Designing a minibinder against a CmcI family methyltransferase

Our target was a CmcI family methyltransferase from Flavobacteriaceae, possibly just one domain of the protein. The site combined a stretch of beta sheet, the helices beside it and a nearby patch of aromatic side chains. Every complex here was modeled, and every binding outcome is a prediction drawn from those models, with nothing measured.

The target sequence was: MKNPLKGGESLRMWKKYFQFAKIFSIDIHDKSALQEQNIKIFKGNQVDKDFLEDVCNEIGEIDIVIDDGSHMNEHVIESFKILFPKLKDGGIYVVEDTQTSYWEHYGGDSKDLRNPKTMMNFFKSFTDSLNNQEFIIPNYEQTYFDKKIVSMHFYHNLIFIYKGNNNEKSNIVVDNKL

The starting binder, 73 residues long, was: GIWFLSREGVLRAAEELIREELEELEDSDDEEDEELKEDLERILENPEDNFFEAIMFFLLVDGESFRRRRRFR

The two are predicted to dock like this:
């Protein structure tokens, strides 16, 4: 996503958006020079839980979150854990520039594509969560993400995660038992 | 940064941007342009059911990024 204060196609896009809504943003650096009537930028760290809670409380209902922040694998993962629960049902969480999942300087890994510390493997793990009612596991307890992730879309350098109620019952399995 | 957007804002902006793109494509007979027109018209017929594609169009408005992402179909 382009910076809303840049010209060209980004400006055209944001002019349309601002007819209907405002933008809230978080940046580690002081971006007060970029603030306008329809843009509010909070200075803070995307992994600071107390800060993120305060921001979300000020915003209210949150429909769409777009992580175009540090692109550090640990930060992407931690921000998701904090912010996805704040998303309204029907909301969408977007992770941009996911190529850093494969770049060592960002905490990624191209030598072991199965490295569990990378954002890509973190998000791929939720494919199991989508299917959690099919597990044959005694006394299984659903995680928050088992209950609230209803679909995911993976594209080159882009991930969408949809929030809702993942409550469709298995045709066969009852209470995670056959 | 991390950005927080309104669903309604994105949806309405995407609709207007799509309508502008369709107007620009109106006189083109190029096959790629016809395929794009069909996709955009489908999104406009039921934006709520095609919200995923609408938000993608909104996010990828720059020409290079949009063409690249069309391959996701």
């Amino acid at each position: 996503m382009k910076n809303p204060l840049k010209g060209g196609e980004s400006l055209r896009m944001w002019k349309k958006y601002f007819q209907f809504a405002k933008i809230f943003s978080i940046d580690i650096h002081d971006k007060s020079a970029l603030q306008e009537q329809n843009i509010k930028i909070f200075k803070g760290n995307q992994v600071d839980k107390d800060f993120l809670e305060d921001v979300c409380n000020e915003i209210g209902e949150i429909d769409i979150v777009i992580d175009d922040g540090s692109h550090m694998n640990e930060h992407v993962i931690e921000s998701f854990k904090i912010l996805f629960p704040k998303l309204k049902d029907g909301g969408i969480y977007v992770v941009e520039d996911t190529q850093t999942s494969y770049w060592e300087h960002y905490g990624g890994d191209s030598k072991d594509l199965r490295n569990p510390k990378t954002m890509m493997n973190f998000f791929k793990s939720f494919t199991d969560s989508l299917n959690n009612q099919e597990f044959i596991i005694p006394n299984y307890e659903q995680t928050y993400f088992d209950k609230k992730i209803v679909s995911m879309h993976f594209y080159h350098n882009l991930i969408f995660i949809y929030k809702g109620n993942n409550n469709e019952k298995s045709n066969i399995v009852v209470d995670n038992k056959l | 940064g991390i950005w927080f957007l309104s669903r309604e804002g994105v949806l309405r902006a995407a609709e207007e941007l799509i309508r502008e793109e369709l107007e620009e494509l109106e006189d083109s007979d190029d096959e790629e342009d016809e395929e794009l027109k069909e996709d955009l018209e489908r999104i406009l017929e039921n934006p709520e059911d095609n919200f995923f594609e609408a938000i993608m169009f909104f996010l990828l408005v720059d020409g290079e990024s949009f063409r690249r992402r069309r391959r996701f179909r």

The binder's opening strand lay between two target strands, making backbone hydrogen bonds to Phe24 and Ile26 on one side and Ile64 and Ile66 on the other. Its first helix rested near the target's Lys16 and Tyr17, and its third reached toward the target's His153, Tyr155, Phe160 and Tyr162. A script chose the swaps, all in the binder, and each candidate was built on and compared with the best design so far, which we called the reference.

1. For the Phe4→Gln/Gly9→Phe/Arg69→Leu variant, binding probably deteriorated sharply. No reliable placement emerged, so we could read only the old contacts. On the binder's strand, Phe4 had filled a hydrophobic pocket lined by the target's Phe24, Ile26, Val55, Ile59, Ile62, Val65 and Leu83, an unlikely home for a polar amide. But the binder's Gly9 had also grazed the target, and its Arg69 had hydrogen bonded to the backbone of target His156, so the blame could not be assigned.

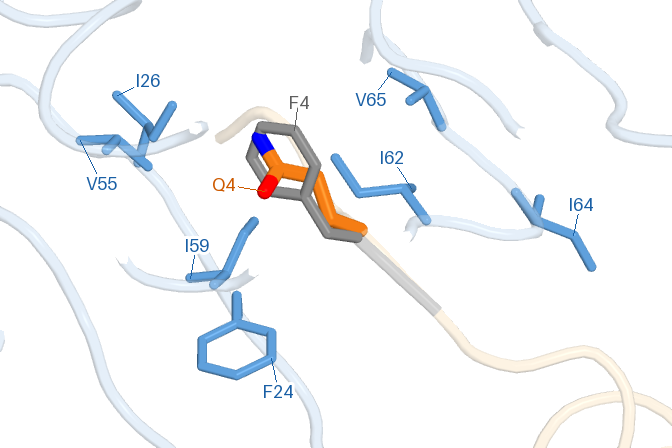
The Phe4→Gln swap among target residues including Phe24, Ile26 and Val65, with the old side chain gray, the new one orange and the target's residues blue. Dashes in these pictures mark polar contacts in a single prediction; a bond that most other predictions lack is treated as absent in the text.

2. Phe52→Ile/Phe58→Gln left the binder's predicted hold about as it was. Both rings belonged to the third helix, Phe52 lying on the target's aromatic patch and Phe58 against its Met13, Trp14 and Tyr17. Their replacements made little contact, and the binder shifted. Its Glu53 now hydrogen bonded to target His153 and Tyr155, perhaps making up for the lost packing. We kept the reference.

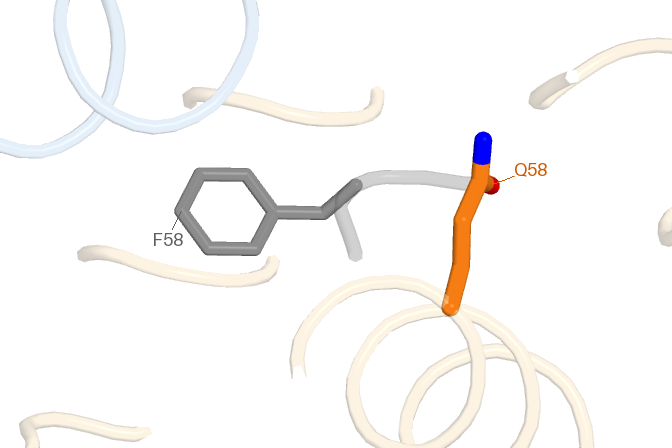
The Phe58→Gln swap, with the old binder laid onto the new pose and no target residue close enough to be drawn.

3. With Phe4→Gln/Met56→Leu/Val61→Phe, affinity was expected to decrease, and again the binder could not be placed with confidence. Its Met56 had touched target Tyr155 and Phe160, and its Val61, in a loop, had touched target Glu9 and Met13. The swap shared with the first candidate was Phe4→Gln, which cast suspicion on the pocket without isolating it.

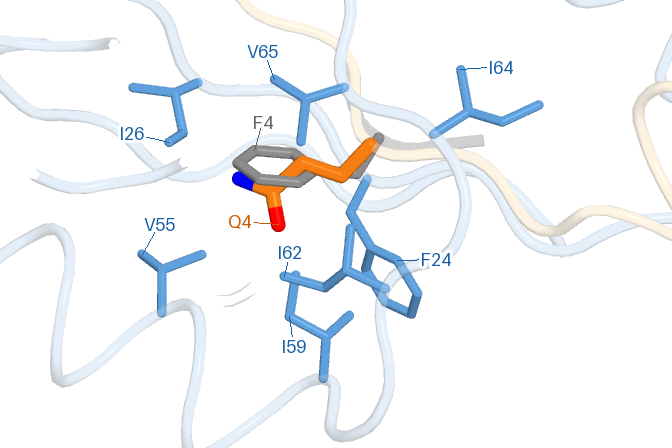
The Phe4→Gln swap beside the target's Phe24, Val55, Ile59 and Ile62.

4. Phe4→Leu/Phe58→Tyr/Asp62→Ala came out as strongly affinity-reducing in the prediction. There was no trustworthy pose to inspect. The binder's Asp62 had made no lasting contact, while both phenylalanines had been packed against the target. Leucine kept position 4 hydrophobic, so the pocket may have needed the ring's size and shape too, although the hydroxyl added at 58 could also have mattered.

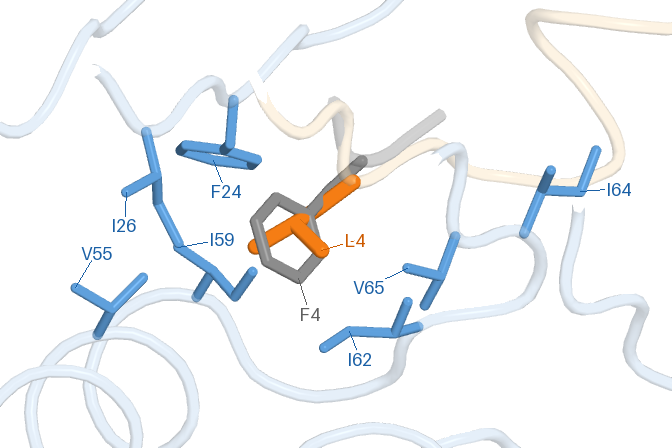
The Phe4→Leu swap with the target's Phe24, Ile26, Ile64 and Val65.

5. Under Phe52→Met/Asp62→Asn, computed affinity held steady. Methionine retained the packing on target His153, Phe160 and Tyr162, giving up Tyr155, and the binder's loop residue 62 still had no stable partner. A flexible hydrophobic chain could apparently stand in for the ring, but the reference stayed.

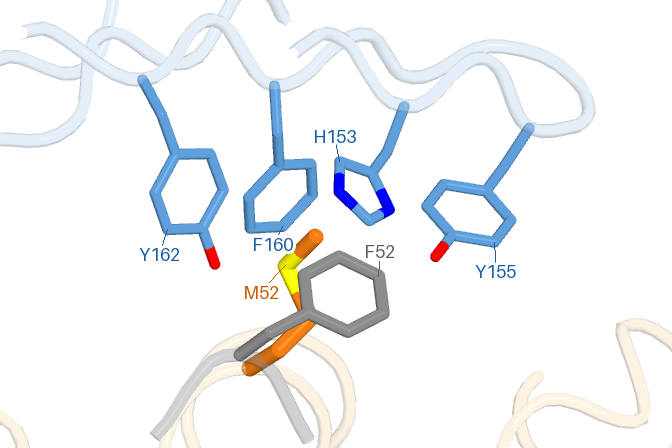
The Phe52→Met swap next to the target's His153, Tyr155, Phe160 and Tyr162.

6. Ser6→Asn/Val61→Gly seemed not to matter for modeled binding. The hydrogen bond from binder position 6 to target Tyr17 came from the backbone, and it survived the change of side chain. Gly61 traded packing on target Glu9 and Met13 for a backbone hydrogen bond to target Arg12. Both loop positions looked tolerant, and we carried neither swap forward.

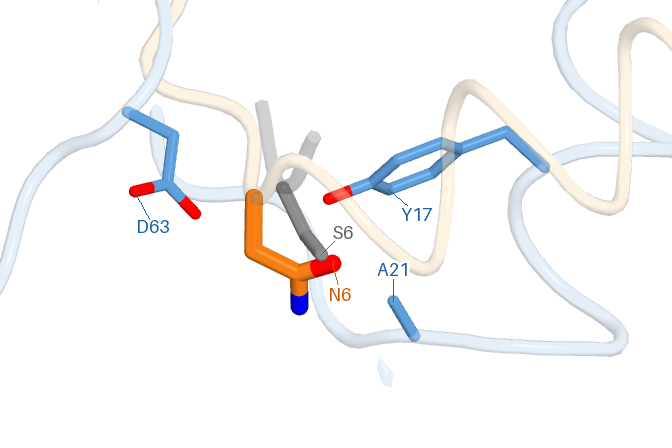
The Ser6→Asn swap near the target's Tyr17, Ala21 and Asp63.

7. For the Gly1→Thr/Ile2→His variant, binding probably weakened. At the tip of the binder's strand, Thr1 gained a hydrogen bond to target Asp27 but lost glycine's backbone bond to target Gly69. His2 hydrogen bonded to target Asp67, while giving up isoleucine's packing on target Leu83 and its backbone bond to target Ser25. The new polar contacts apparently did not repay those losses.

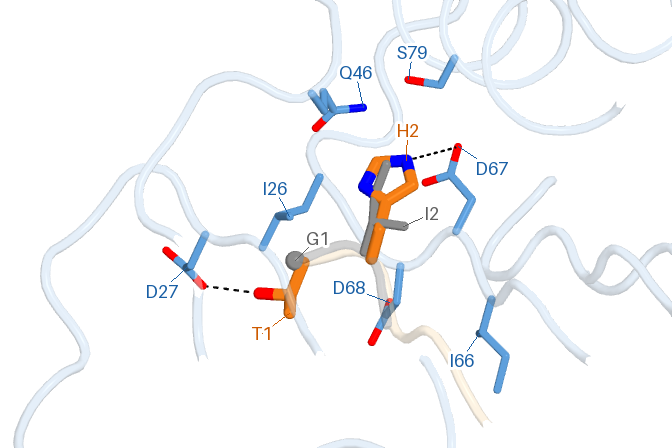
The Gly1→Thr/Ile2→His swaps with the target's Ile26, Asp27, Gln46, Asp67 and Asp68.

8. Ile55→Phe/Arg70→Phe left the predicted hold tighter. In the binder's third helix, Ile55 had reached only target Ile64, whereas phenylalanine also covered Ile92, Val94 and Phe160. In the fourth helix, Phe70 packed on target Tyr155, where arginine had found no steady partner. Either ring, or both, may have helped by burying more hydrophobic surface. This candidate became the reference.

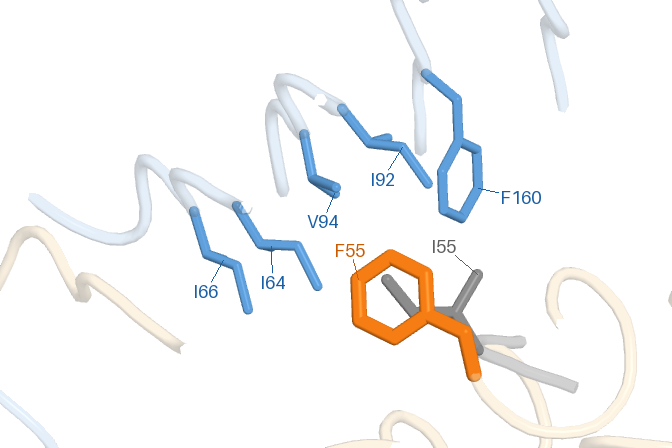
The Ile55→Phe swap against the target's Ile64, Ile66, Ile92, Val94 and Phe160.

9. With Glu16→Lys/Phe55→Leu, affinity was expected to stay put. Leucine kept target Ile92 and Phe160 but let go of Ile64 and Val94. In the binder's first helix, the new lysine packed on target Tyr17, where glutamate had lacked a stable contact in this reference. Either the changes offset each other or leucine was hydrophobic bulk enough. We retained Phe55.

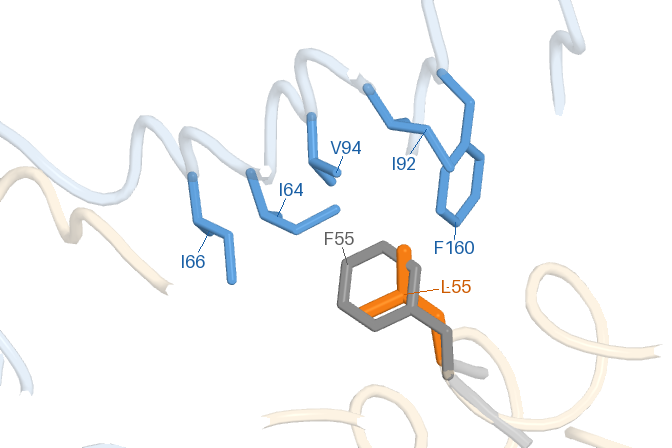
The Phe55→Leu swap with the target's Ile64, Ile92, Val94 and Phe160.

10. Trp3→Leu/Arg12→Glu was predicted to be affinity-neutral. On the binder's strand, leucine gave up tryptophan's packing on target Met1, Pro4, Ile23 and Ser25, settled against Leu11 and Ile66, and preserved the backbone pairing with Ile66. The binder's Glu12 only brushed target Phe20, on which arginine had rested. Position 3 thus seemed not to require a large ring, and the reference stood.

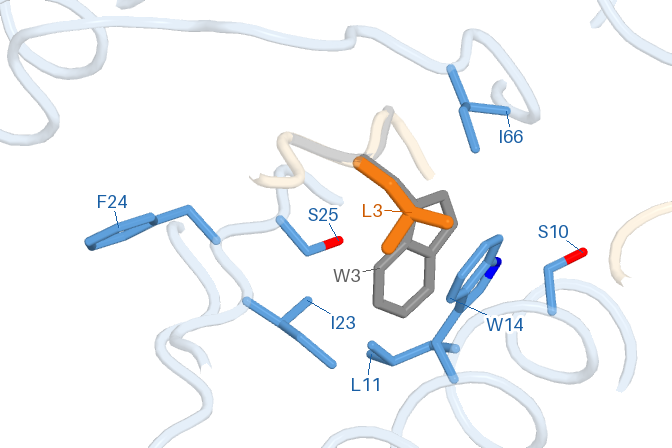
The Trp3→Leu swap among the target's Leu11, Trp14, Ile23, Ser25 and Ile66.

11. Under Phe4→Tyr/Phe52→Trp, computed affinity went down. Tyrosine stayed in the pocket but lost target Ile26 and Leu83, plausibly because its hydroxyl fitted poorly among hydrocarbon side chains. Tryptophan picked up target Ile92 and lost Tyr155 and Tyr162, and the binder's Phe70 also came away from Tyr155. Either enlarged side chain could have been responsible.

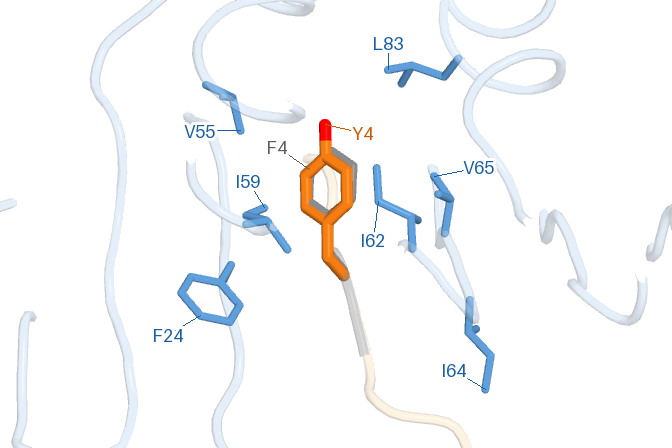
The Phe4→Tyr swap with the target's Phe24, Val55, Ile59, Val65 and Leu83.

12. Gly9→His/Phe52→Tyr/Phe58→Lys seemed to hurt modeled binding badly. In the first helix, histidine pressed on target Phe18 and Ala21, where glycine had hardly made contact. Tyr52 left the aromatic patch for target Ile92, Lys58 lost the ring's contact with target Trp14, and the whole binder moved. Since the second candidate had shed both phenylalanines at little predicted cost, crowding at position 9 was a reasonable suspect, as were these particular replacements.

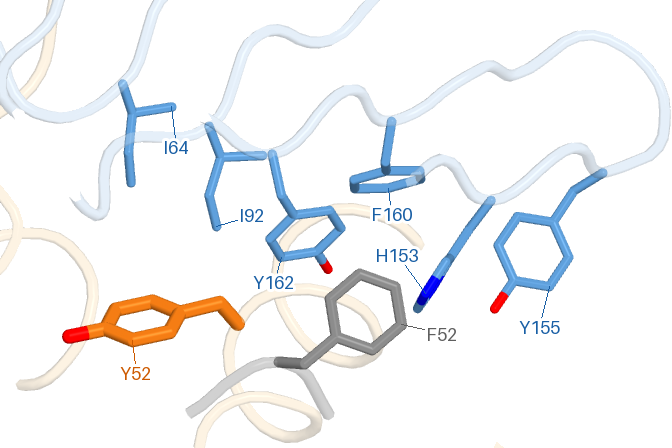
The Phe52→Tyr swap near the target's Ile92, His153, Tyr155, Phe160 and Tyr162.

13. For the Ser6→Asp/Met56→Leu variant, binding probably persisted unchanged. Asp6 made a backbone hydrogen bond to target Tyr17 and packed on Ala21, but brought its negative charge close to target Asp63. Leu56 kept target Phe160 and lost Leu158. These modest gains and losses may have canceled, and the reference remained.

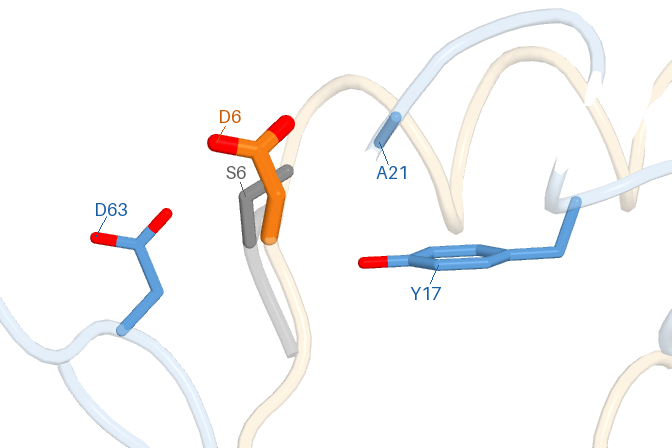
The Ser6→Asp swap beside the target's Tyr17, Ala21 and Asp63.

14. Phe52→Asp/Met56→Lys left the predicted hold tighter than the reference's. Both old side chains had simply packed against the target's aromatic patch. Now Asp52 hydrogen bonded to target Tyr162, and Lys56 to target His153, Tyr155 and Tyr162, while still lying on Phe160. Tyrosine and histidine have polar edges, and lysine can reach them while its carbon chain covers a ring. One helical turn apart, the opposite charges may also have steadied each other. We adopted the pair as the new reference.

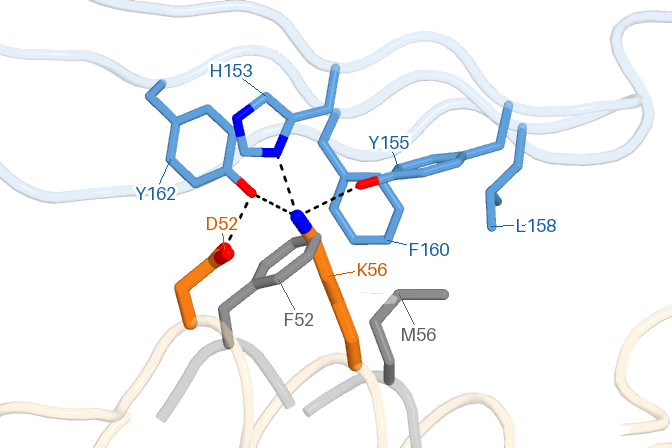
The Phe52→Asp/Met56→Lys swaps with the target's His153, Tyr155, Leu158, Phe160 and Tyr162.

15. With Leu59→Phe/Leu60→Val/Val61→Asp, affinity was expected to increase. At the end of the third helix, Leu59 had touched only target Phe160, while phenylalanine also reached Ile66, Val94, Glu96 and Leu158. In the following loop, position 60 had no regular contact before or after, and Asp61 gave up valine's packing on target Met13. The ring filling a largely hydrophobic hollow was the likeliest explanation, though it was never tested alone. All three swaps entered the reference.

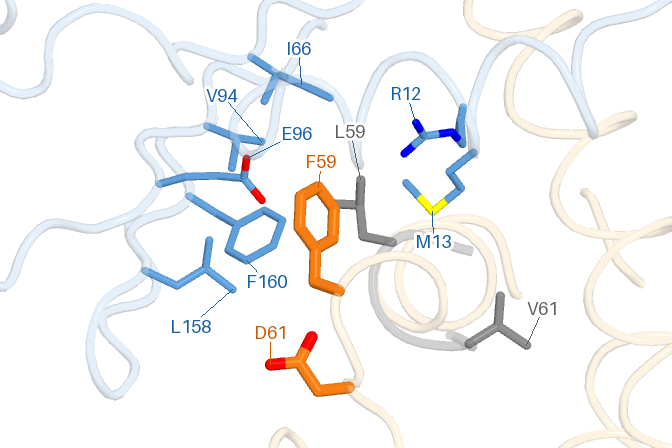
The Leu59→Phe/Val61→Asp swaps with the target's Met13, Ile66, Val94, Glu96, Leu158 and Phe160.

16. Gly1→Thr/Ile2→Thr/Ala13→Ile was predicted to be strongly affinity-reducing. Thr1 again exchanged the bond to target Gly69 for one to Asp27. Thr2 kept its backbone pairing with target Ile26 but lost isoleucine's packing on Ile26, Gln46, Asp67 and Leu83. In the first helix, Ile13 held target Tyr17 and lost Phe18. As with the seventh candidate, disturbing the strand's tip looked costly, though the swaps could not be separated.

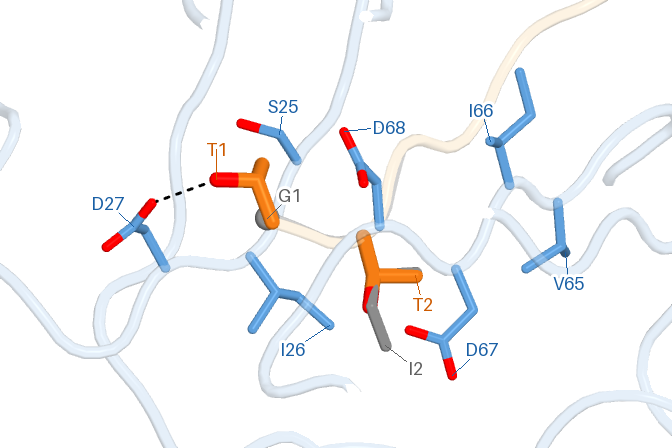
The Gly1→Thr/Ile2→Thr swaps near the target's Ser25, Ile26, Asp27, Asp67 and Asp68.

17. Under Gly9→Leu/Glu16→Trp, computed affinity fell steeply. Both new side chains added contacts, Leu9 with target Trp14, Ala21 and Ile23, and Trp16 with target Met13 as well as Tyr17. Yet the binder's Trp3 and Leu5 lost their packing on target Trp14. The extra bulk in the first helix may have disrupted the strand's fit, a reading consistent with the earlier phenylalanine and histidine at position 9.

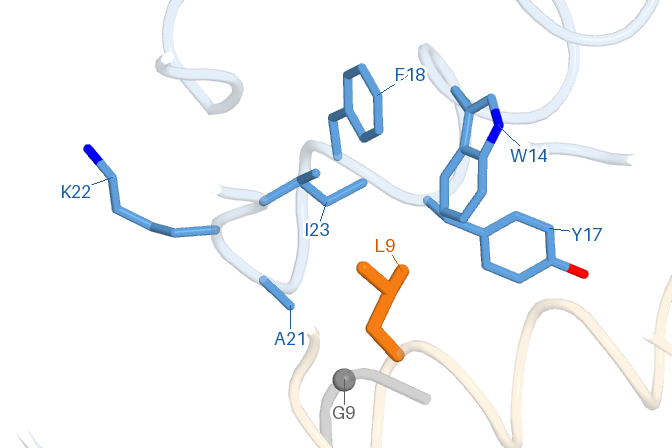
The Gly9→Leu swap among the target's Trp14, Phe18, Ala21 and Ile23.

18. Phe4→Glu/Glu16→Ala seemed to hurt modeled binding. Glu4 preserved the backbone pairing with target Phe24, but its side chain packed only on Ile59 and Ile62. Ala16 scarcely reached target Tyr17, on which glutamate had rested. A charge in an underfilled hydrophobic pocket was the more plausible cause, and we kept the reference.

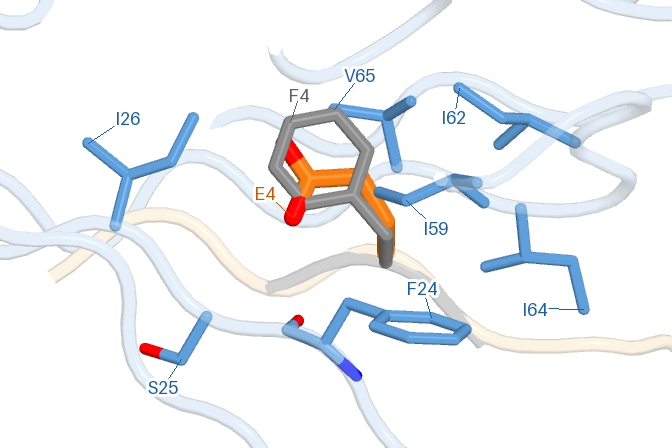
The Phe4→Glu swap with the target's Phe24, Ile26, Ile59, Ile62 and Val65.

The best design overall was the fifteenth candidate, carrying Phe52→Asp/Ile55→Phe/Met56→Lys/Leu59→Phe/Leu60→Val/Val61→Asp/Arg70→Phe. It was predicted to bind far better than the start, with a confidently modeled interface.

Its sequence was: GIWFLSREGVLRAAEELIREELEELEDSDDEEDEELKEDLERILENPEDNFDEAFKFFFVDDGESFRRRFRFR

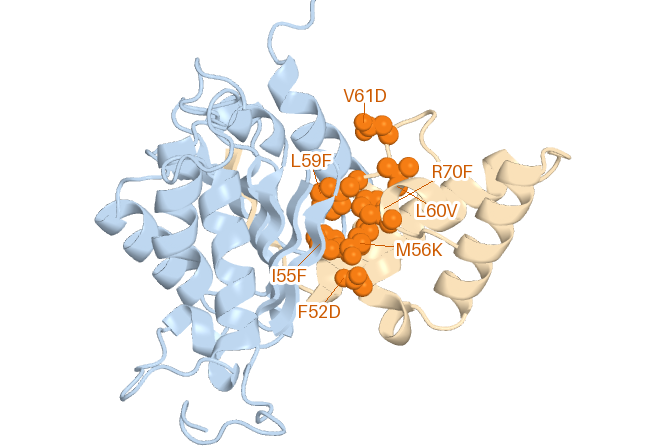
The whole final complex, with the target pale blue, the binder pale orange and the side chains that differ from the start as orange spheres.

So what did this target want? The predictions favored a binder strand paired into its sheet, with glycine at position 1, isoleucine at 2 and phenylalanine in the hydrophobic pocket at 4. In the third helix they favored large hydrophobic side chains at 55 and 59, both phenylalanine in the best design, over the target's Ile66, Val94 and Phe160. Beside these, they favored aspartate at 52 with lysine at 56, bonding to the polar edges of the target's aromatic patch, and a ring at 70 against target Tyr155. Binder positions 3, 6 and 61 appeared more forgiving.

The predictions argued against replacing the binder's Phe4, even with leucine or tyrosine, against polar swaps at the strand's tip, and against bulk in place of its Gly9. Every candidate with such a change fared worse in the models, although each carried more than one swap.